# Designing a minibinder against an Oscillatoriales response regulator

The target is a response regulator from Oscillatoriales, represented by this sequence: MPETILVIEDDYGTRTCLSDFLEDQFIVITAADGARGLQLSREALPDLIICDIDMPYLNGYQVLEQLRADINTANIPFIFLSAHASQDKISLAAQMGADDYLIKPIKLTQLLAIIQSRLKKKQLILV

The starting minibinder is: EEEEEEEDEFYKRLYEEIRKRLEEFKEKYGPSKGLSEPEAERAFRPIARKIIREAIKKFKEAQ

Co-folded model of the target and the binder:
Amino acid sequence: MPETILVIEDDYGTRTCLSDFLEDQFIVITAADGARGLQLSREALPDLIICDIDMPYLNGYQVLEQLRADINTANIPFIFLSAHASQDKISLAAQMGADDYLIKPIKLTQLLAIIQSRLKKKQLILV
Amino acid sequence: EEEEEEEDEFYKRLYEEIRKRLEEFKEKYGPSKGLSEPEAERAFRPIARKIIREAIKKFKEAQ
């Protein structure tokens, strides 16, 4: 069975491009905001989460924080997307337990490689 | 490097084009046809898919 990827992104263009590209190899579910993203994470237990940082109301850091605090979702690989390359924000993301941090605009083939790498590491840990 | 900058610019333009085309679609077919914003976005997905796939194919062929 193909792995399930959750994409949490409020920008339609980015969300749609990511979803369309990834659907060739994965089951893709999407959320347009952080609250919906949290709901889907808990309900679907995706194999990997891709989440934009800069979202209104509930931003990506808050999403990650809540997922890491819940034992059912705490180990799901989590990749941030950001328009910002600030070392402080990258270091904070890593401290909070993000697995990767990608700078927009997203290169789809680079993203695919990172997803595949993280899914391999997840399989090894589960044994 | 120049290849990395070309790829960055390509994806930037792609994402902007999709956003622009959706807004045009919503103006033409959205609330005036009784579609909610999520319904209009769903209806636009096949058009977006075609644009995305053609653009990526052409970009890779030009590499």

The structures here are computed rather than measured, so read every effect on binding as a prediction.

Mutant 1. E7K+Y11R+Y15R+R53K in the binder is predicted to disfavor binding to the target. The mutations add positive charge to helix 1, partly at the cost of two aromatic rings, and exchange one basic residue for another in helix 2. Neither design docks reliably, so contacts cannot explain the decline. The starting design is kept.

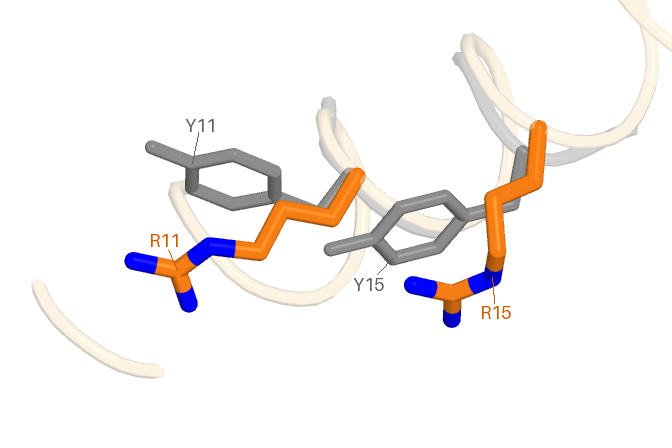
Y15R and Y11R, with the old binder overlaid on the new pose; close-ups show old side chains in gray, new ones in orange and target residues in blue, though none is near enough here. Dashes in these pictures mark polar contacts in a single prediction; only those that persist from model to model count as bonds in the text.

Mutant 2. Our model estimates that I52V leaves binding about the same. Valine keeps the branched, hydrophobic character of this helix 2 position with one carbon fewer. The binder's placement on the target stays uncertain, and the mutation is not carried forward.

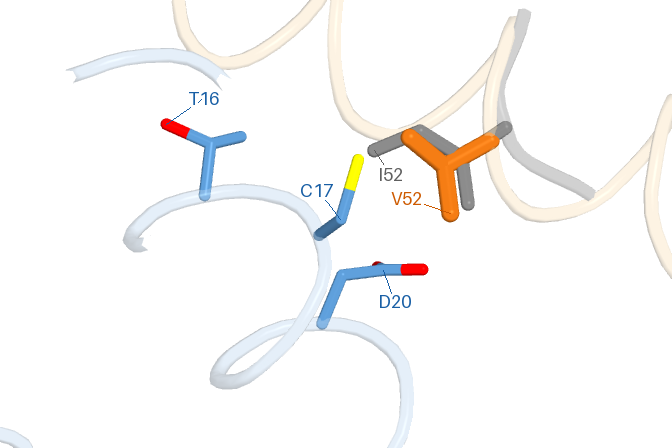
I52V, with target Thr16, Cys17 and Asp20.

Mutant 3. If E7W+Y15A+F44W is applied to the binder, binding is expected to go down. Each helix gains a bulky tryptophan, while position 15 shrinks to a methyl group. With no trustworthy complex before or after, the cause is unclear. The starting design remains the best design so far.

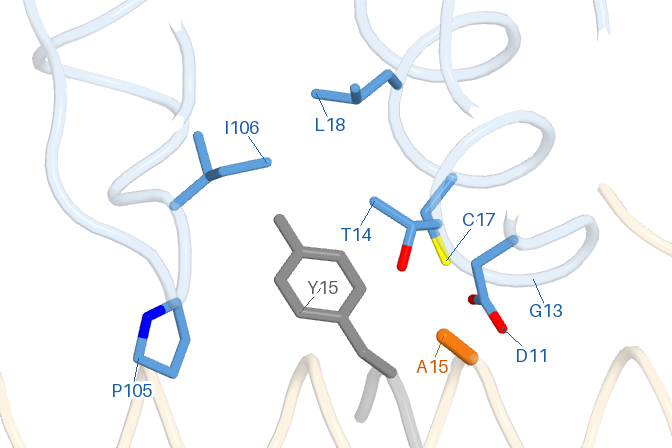
Y15A, with target Gly13, Thr14, Cys17, Pro105 and Ile106 among the residues shown.

Mutant 4. L22F, in helix 1 of the binder, is predicted to strongly favor binding. The binder now settles into a well-defined position, with its Phe22 against target Tyr12. Leucine is also hydrophobic, but a flat aromatic ring plausibly offers the tyrosine a broader, more rigid partner. Because the mutation comes alone, the gain can be assigned to it. This becomes the best design so far.

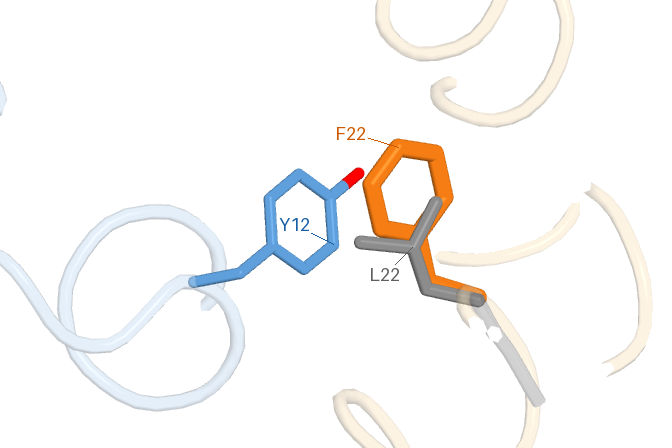
L22F, with target Tyr12.

Mutant 5. Our model estimates that D8A+P31Y boosts binding. In helix 1, binder Asp8 lies against target Pro105 and forms a salt bridge with target Lys107, whereas Ala8 only grazes them. Binder position 31 has no lasting contact with the target in either form. The contacts do not explain a gain that comes with losing a salt bridge. Alanine suits a helix better than aspartate, and replacing proline changes the backbone's options, so the benefit may lie in the binder's own fold. Both mutations are kept.

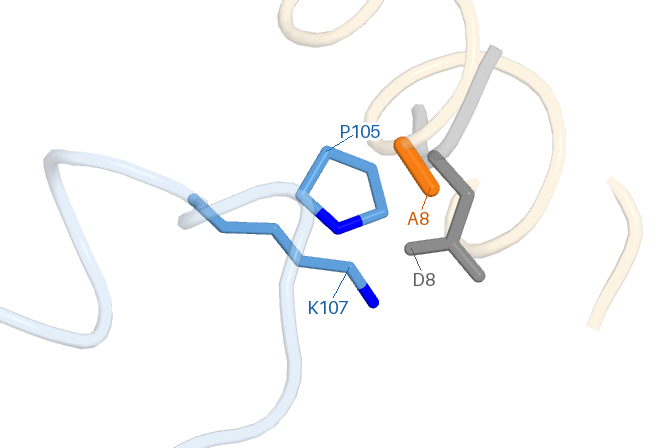
D8A, with target Pro105 and Lys107.

Mutant 6. With E7L+Y11R+E41A applied, predicted binding falls sharply. Beforehand, binder Glu7 touches target Lys107 and hydrogen-bonds to Thr109, binder Tyr11 rests on target Ile106, Lys107 and Leu108, and binder Glu41 touches target Tyr12 while pairing with target Arg15. The mutant no longer docks reliably and is set aside. An arginine near target Lys107 could be repelled, but the three mutations cannot be separated.

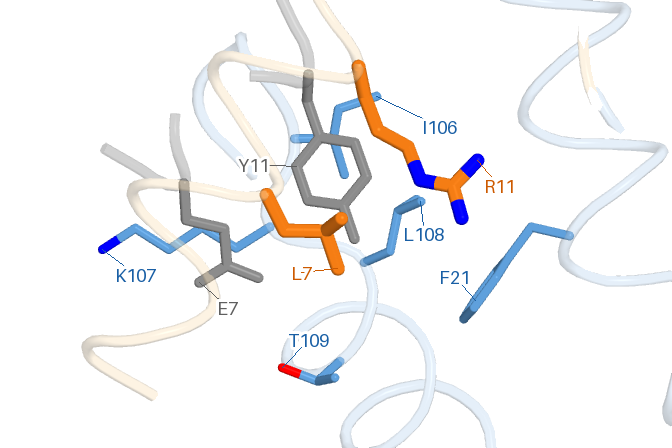
Y11R and E7L, with target Phe21 and Ile106 through Thr109.

Mutant 7. E7D+R53K, within the binding region, is predicted to strongly disfavor binding. Binder Asp7 still touches target Lys107 but lacks the hydrogen bond to Thr109. Binder Lys53 keeps the salt bridges to target Asp20 and Asp24 but loses arginine's hydrogen bond to the Asp20 backbone. Elsewhere, binder Arg45 comes away from target Thr16. Both mutations preserve charge, which suggests that reach or hydrogen-bond geometry matters at one or both positions. Neither is kept.

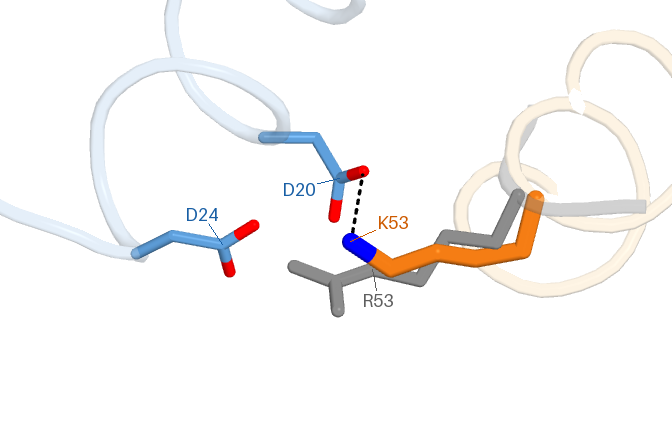
R53K, with target Asp20 and Asp24.

Mutant 8. Our model estimates that Y11G+K12I greatly diminishes binding. Binder Tyr11 and Lys12 together cover the target stretch from Pro105 to Leu108, and once they are replaced no dependable complex emerges. Glycine offers no side chain for packing and tends to loosen a helix, making it a plausible cause, although the branched isoleucine may contribute too. The mutant is dropped.

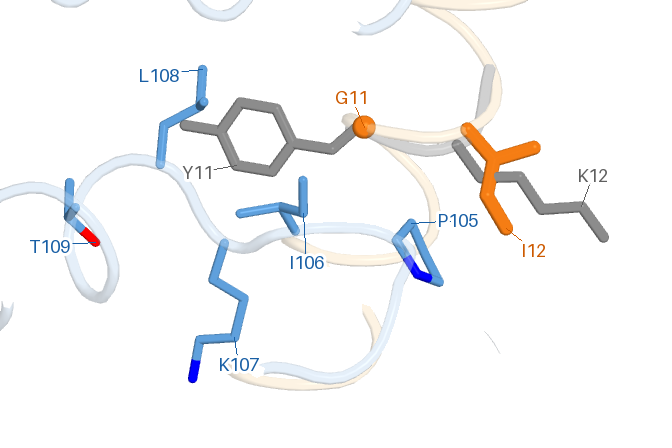
Y11G and K12I, with target Pro105 through Thr109.

Mutant 9. If E3Q+I18V+E41N+K60E is applied, binding is expected to go up. Binder Val18 keeps isoleucine's contacts with target Tyr12, Gly13 and Cys17 and adds Thr16, perhaps because a smaller side chain lets the helices sit closer. In helix 2, Asn41 gives up glutamate's salt bridge to target Arg15, but stays against target Tyr12 and now hydrogen-bonds to it. Binder Arg45 loses a hydrogen bond to target Ser19, and binder positions 3 and 60 make no persistent contact. The gain belongs to the set, and all four enter the best design so far.

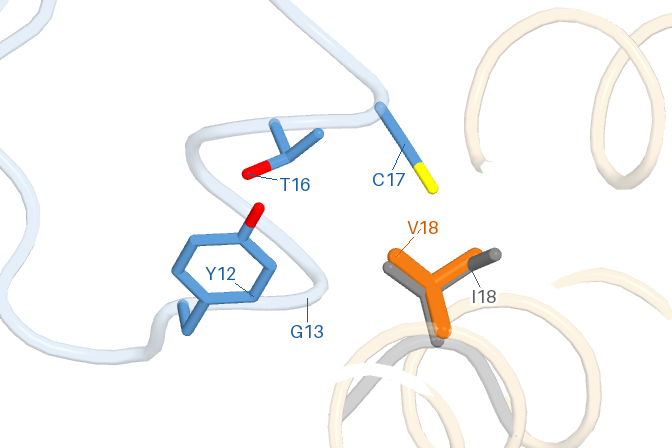
I18V, with target Tyr12, Gly13, Thr16 and Cys17.

Mutant 10. F22M, within the binding region, strongly disfavors binding in the prediction. Methionine still touches target Tyr12, but the hydrogen bond from binder Asn41 to that tyrosine disappears. Both leucine and methionine fare far worse than phenylalanine here, so hydrophobicity alone seems insufficient. The ring may supply a shape that holds the tyrosine in place. Phe22 stays.

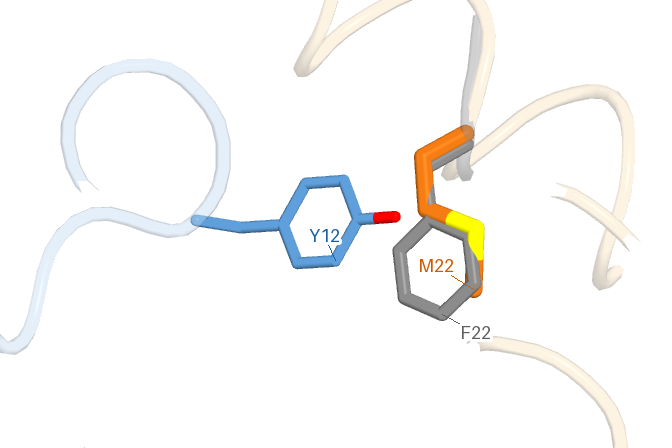
F22M, with target Tyr12.

Mutant 11. Our model estimates that G30A makes little difference to binding. Neither glycine nor alanine at this helix 1 position engages the target consistently. Alanine generally stabilizes helices, but no clear benefit appears here, and the binder retains Gly30.

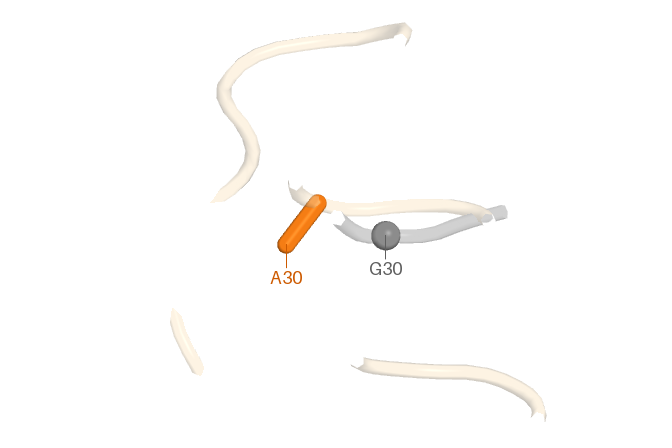
G30A, with no target residue near enough to be drawn.

Mutant 12. Applying E7T+L14R+R19M+F22L is expected to lower binding steeply. In the best design so far, Glu7 touches target Lys107, Leu14 rests on target Cys17, Arg19 forms a salt bridge with target Asp11, and Phe22 meets target Tyr12. The mutant has no settled placement and is discarded. Undoing the gain of mutant 4 is a likely contributor, and putting a charge into the hydrophobic contact at position 14 may add to the damage.

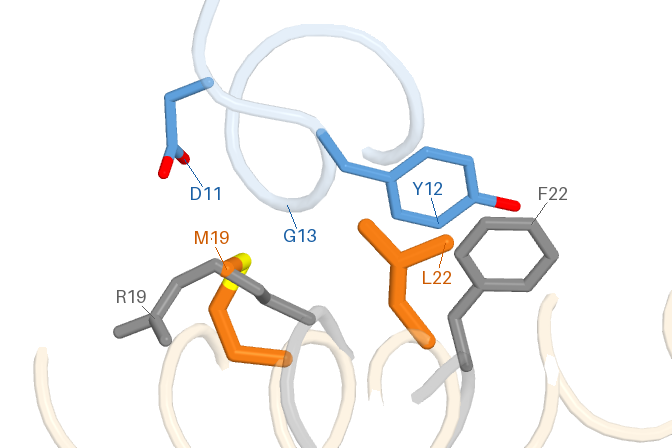
R19M and F22L, with the mutant overlaid on the earlier design's pose beside target Asp11, Tyr12 and Gly13.

Mutant 13. Y11D+R53Q at the interface is predicted to weigh heavily against binding. Aspartate replaces the ring that lies on target Lys107 and Leu108, while glutamine removes the positive charge that pairs with target Asp20 and Asp24. Docking becomes uncertain, and either loss could be responsible. The binder keeps Tyr11 and Arg53.

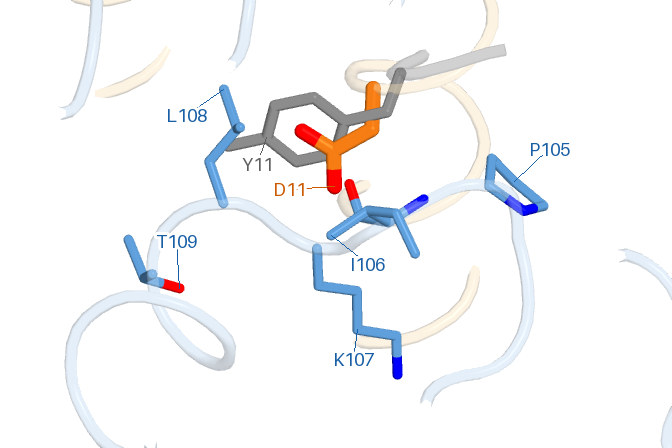
Y11D, with target Pro105 through Thr109.

Mutant 14. Our model estimates that E7Y+A8V+L14D+R49E severely weakens binding. The original binder residues at 7, 8 and 14 touch target Lys107, Pro105 and Cys17, respectively, and binder Arg49 forms salt bridges with target Asp20 and Glu23. The mutant cannot be placed with confidence. Glutamate would probably be repelled by that acidic patch, and aspartate is costly to bury where leucine sits, but neither effect is isolated. None of the four is kept.

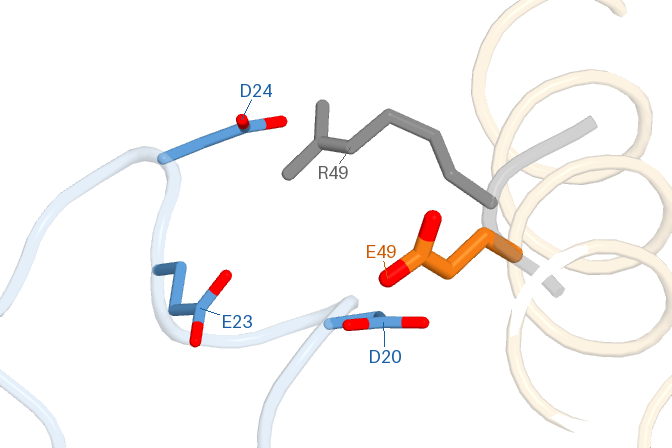
R49E, with target Asp20, Glu23 and Asp24.

Mutant 15. If K12P+V18A+R49D is introduced, computed binding goes far down. Binder Lys12, which touches target Pro105, becomes a proline that could kink helix 1. Ala18 offers less surface than valine to target Tyr12, Gly13, Thr16 and Cys17, and binder position 49 again turns negative opposite acidic residues. Any of these might explain why a well-defined complex is lost. The best design so far is unchanged.

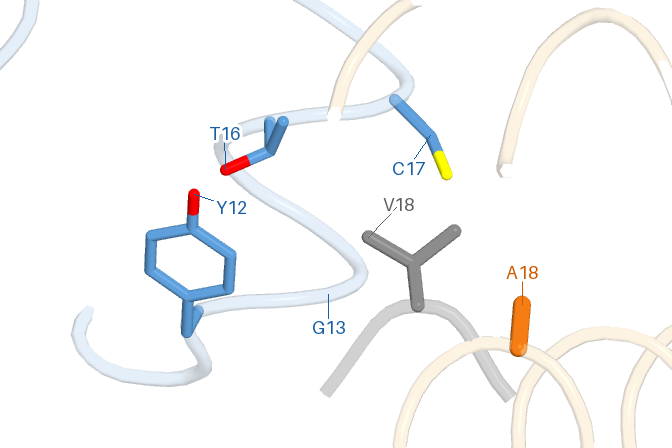
V18A, with the mutant overlaid on the earlier design's pose beside target Tyr12, Gly13, Thr16 and Cys17.

Mutant 16. E1S+K12R+A62S in the binder is predicted to favor binding. Arg12 lies against target Pro105 just as lysine does, and positions 1 and 62, near the binder's ends, have no stable target contact before or after. Arginine keeps the charge and has a broader, flat tip that might fit the proline better, but the contacts themselves show no reason for the gain. All three mutations are carried forward.

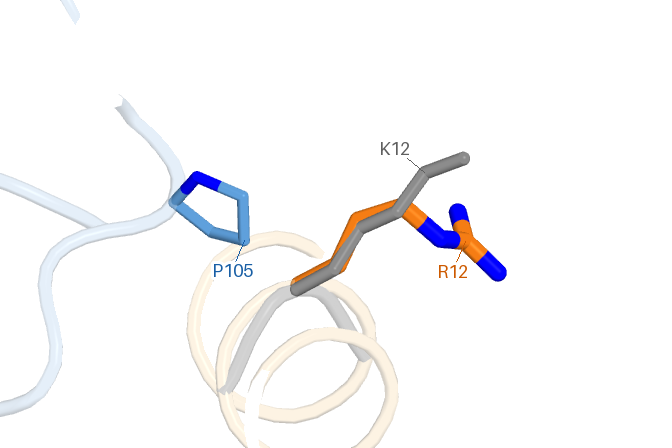
K12R, with target Pro105.

Mutant 17. Our model estimates that E6K+A8D+R19Y+R45Y greatly reduces binding. Beforehand, binder Arg45 rests on target Thr16 and forms a salt bridge with Glu23, while binder Ala8 touches target Pro105. Binder Arg19 now only brushes target Asp11, Tyr12 and Gly13, and binder Glu6 has no regular partner on the target. The mutant docks unreliably and is dropped. Tyrosine cannot replace the salt bridge at position 45, which is one possible cause among several.

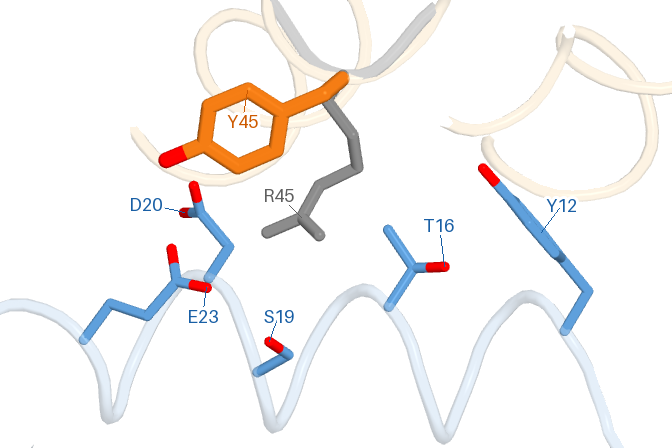
R45Y, with the mutant overlaid on the earlier design's pose beside target Tyr12, Thr16, Ser19, Asp20 and Glu23.

Mutant 18. If Y15W is applied to the binder, binding is expected to drop sharply. Binder Tyr15 spans two parts of the target, touching Gly13, Thr14 and Cys17 on a helix and Pro105 and Ile106 on a loop. It also hydrogen-bonds to the Ile106 backbone. With tryptophan, the binder has no reliable placement. The larger ring lacks tyrosine's hydroxyl and probably fits this space poorly, so being aromatic appears not to be enough. Tyr15 stays.

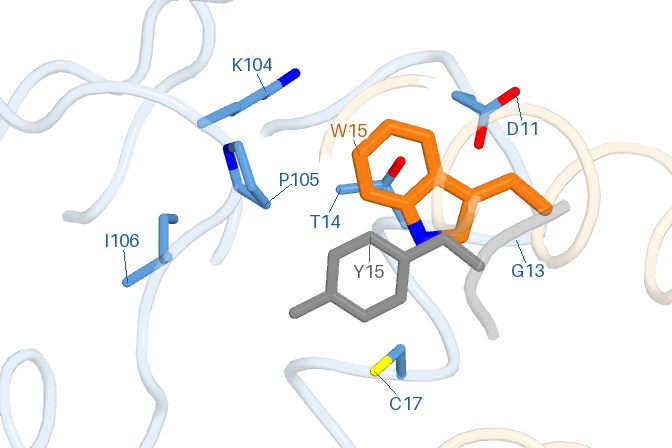
Y15W, with target Gly13, Thr14, Cys17, Pro105 and Ile106 among the residues shown.

The best design overall is mutant 16, which carries E1S+E3Q+D8A+K12R+I18V+L22F+P31Y+E41N+K60E+A62S. It has a confidently modeled interface and is predicted to bind far better than the starting design. Its sequence is: SEQEEEEAEFYRRLYEEVRKRFEEFKEKYGYSKGLSEPEANRAFRPIARKIIREAIKKFEESQ

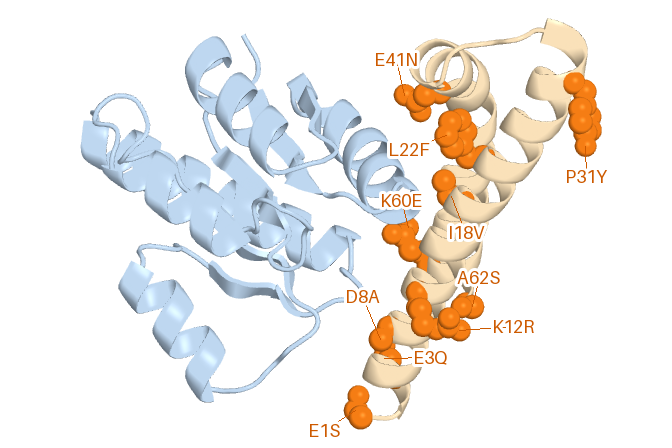
The whole final complex, with the target in pale blue, the binder in pale orange and the side chains that differ from the start as orange spheres.

The predictions favor a binder that engages three neighboring areas of this target. Around target Tyr12 and Cys17, they favor closely fitting hydrophobic side chains. Binder Phe22 has the clearest support, and it is joined at target Tyr12 by binder Phe44 and the hydrogen-bonding Asn41. Binder Leu14, Val18 and Ile52 gather around target Cys17.

Along the target stretch from Pro105 to Leu108, they favor tyrosine at binder position 15, linking the target's helix to its loop, with binder Glu7, Ala8, Tyr11 and Arg12 alongside. Opposite the acidic target residues Asp20, Glu23 and Asp24, they favor arginines at binder positions 45, 49 and 53. Apart from Phe22 and Tyr15, these preferences rest on modeled contacts and combined mutations, so they are less certain.

The predictions argue against leucine or methionine at binder position 22 and tryptophan at 15. More tentatively, they discourage removing the ring at 11, putting a charge at 14, placing glycine or proline in the contacting part of helix 1, and replacing the arginines of helix 2 that face the target, especially with acidic residues.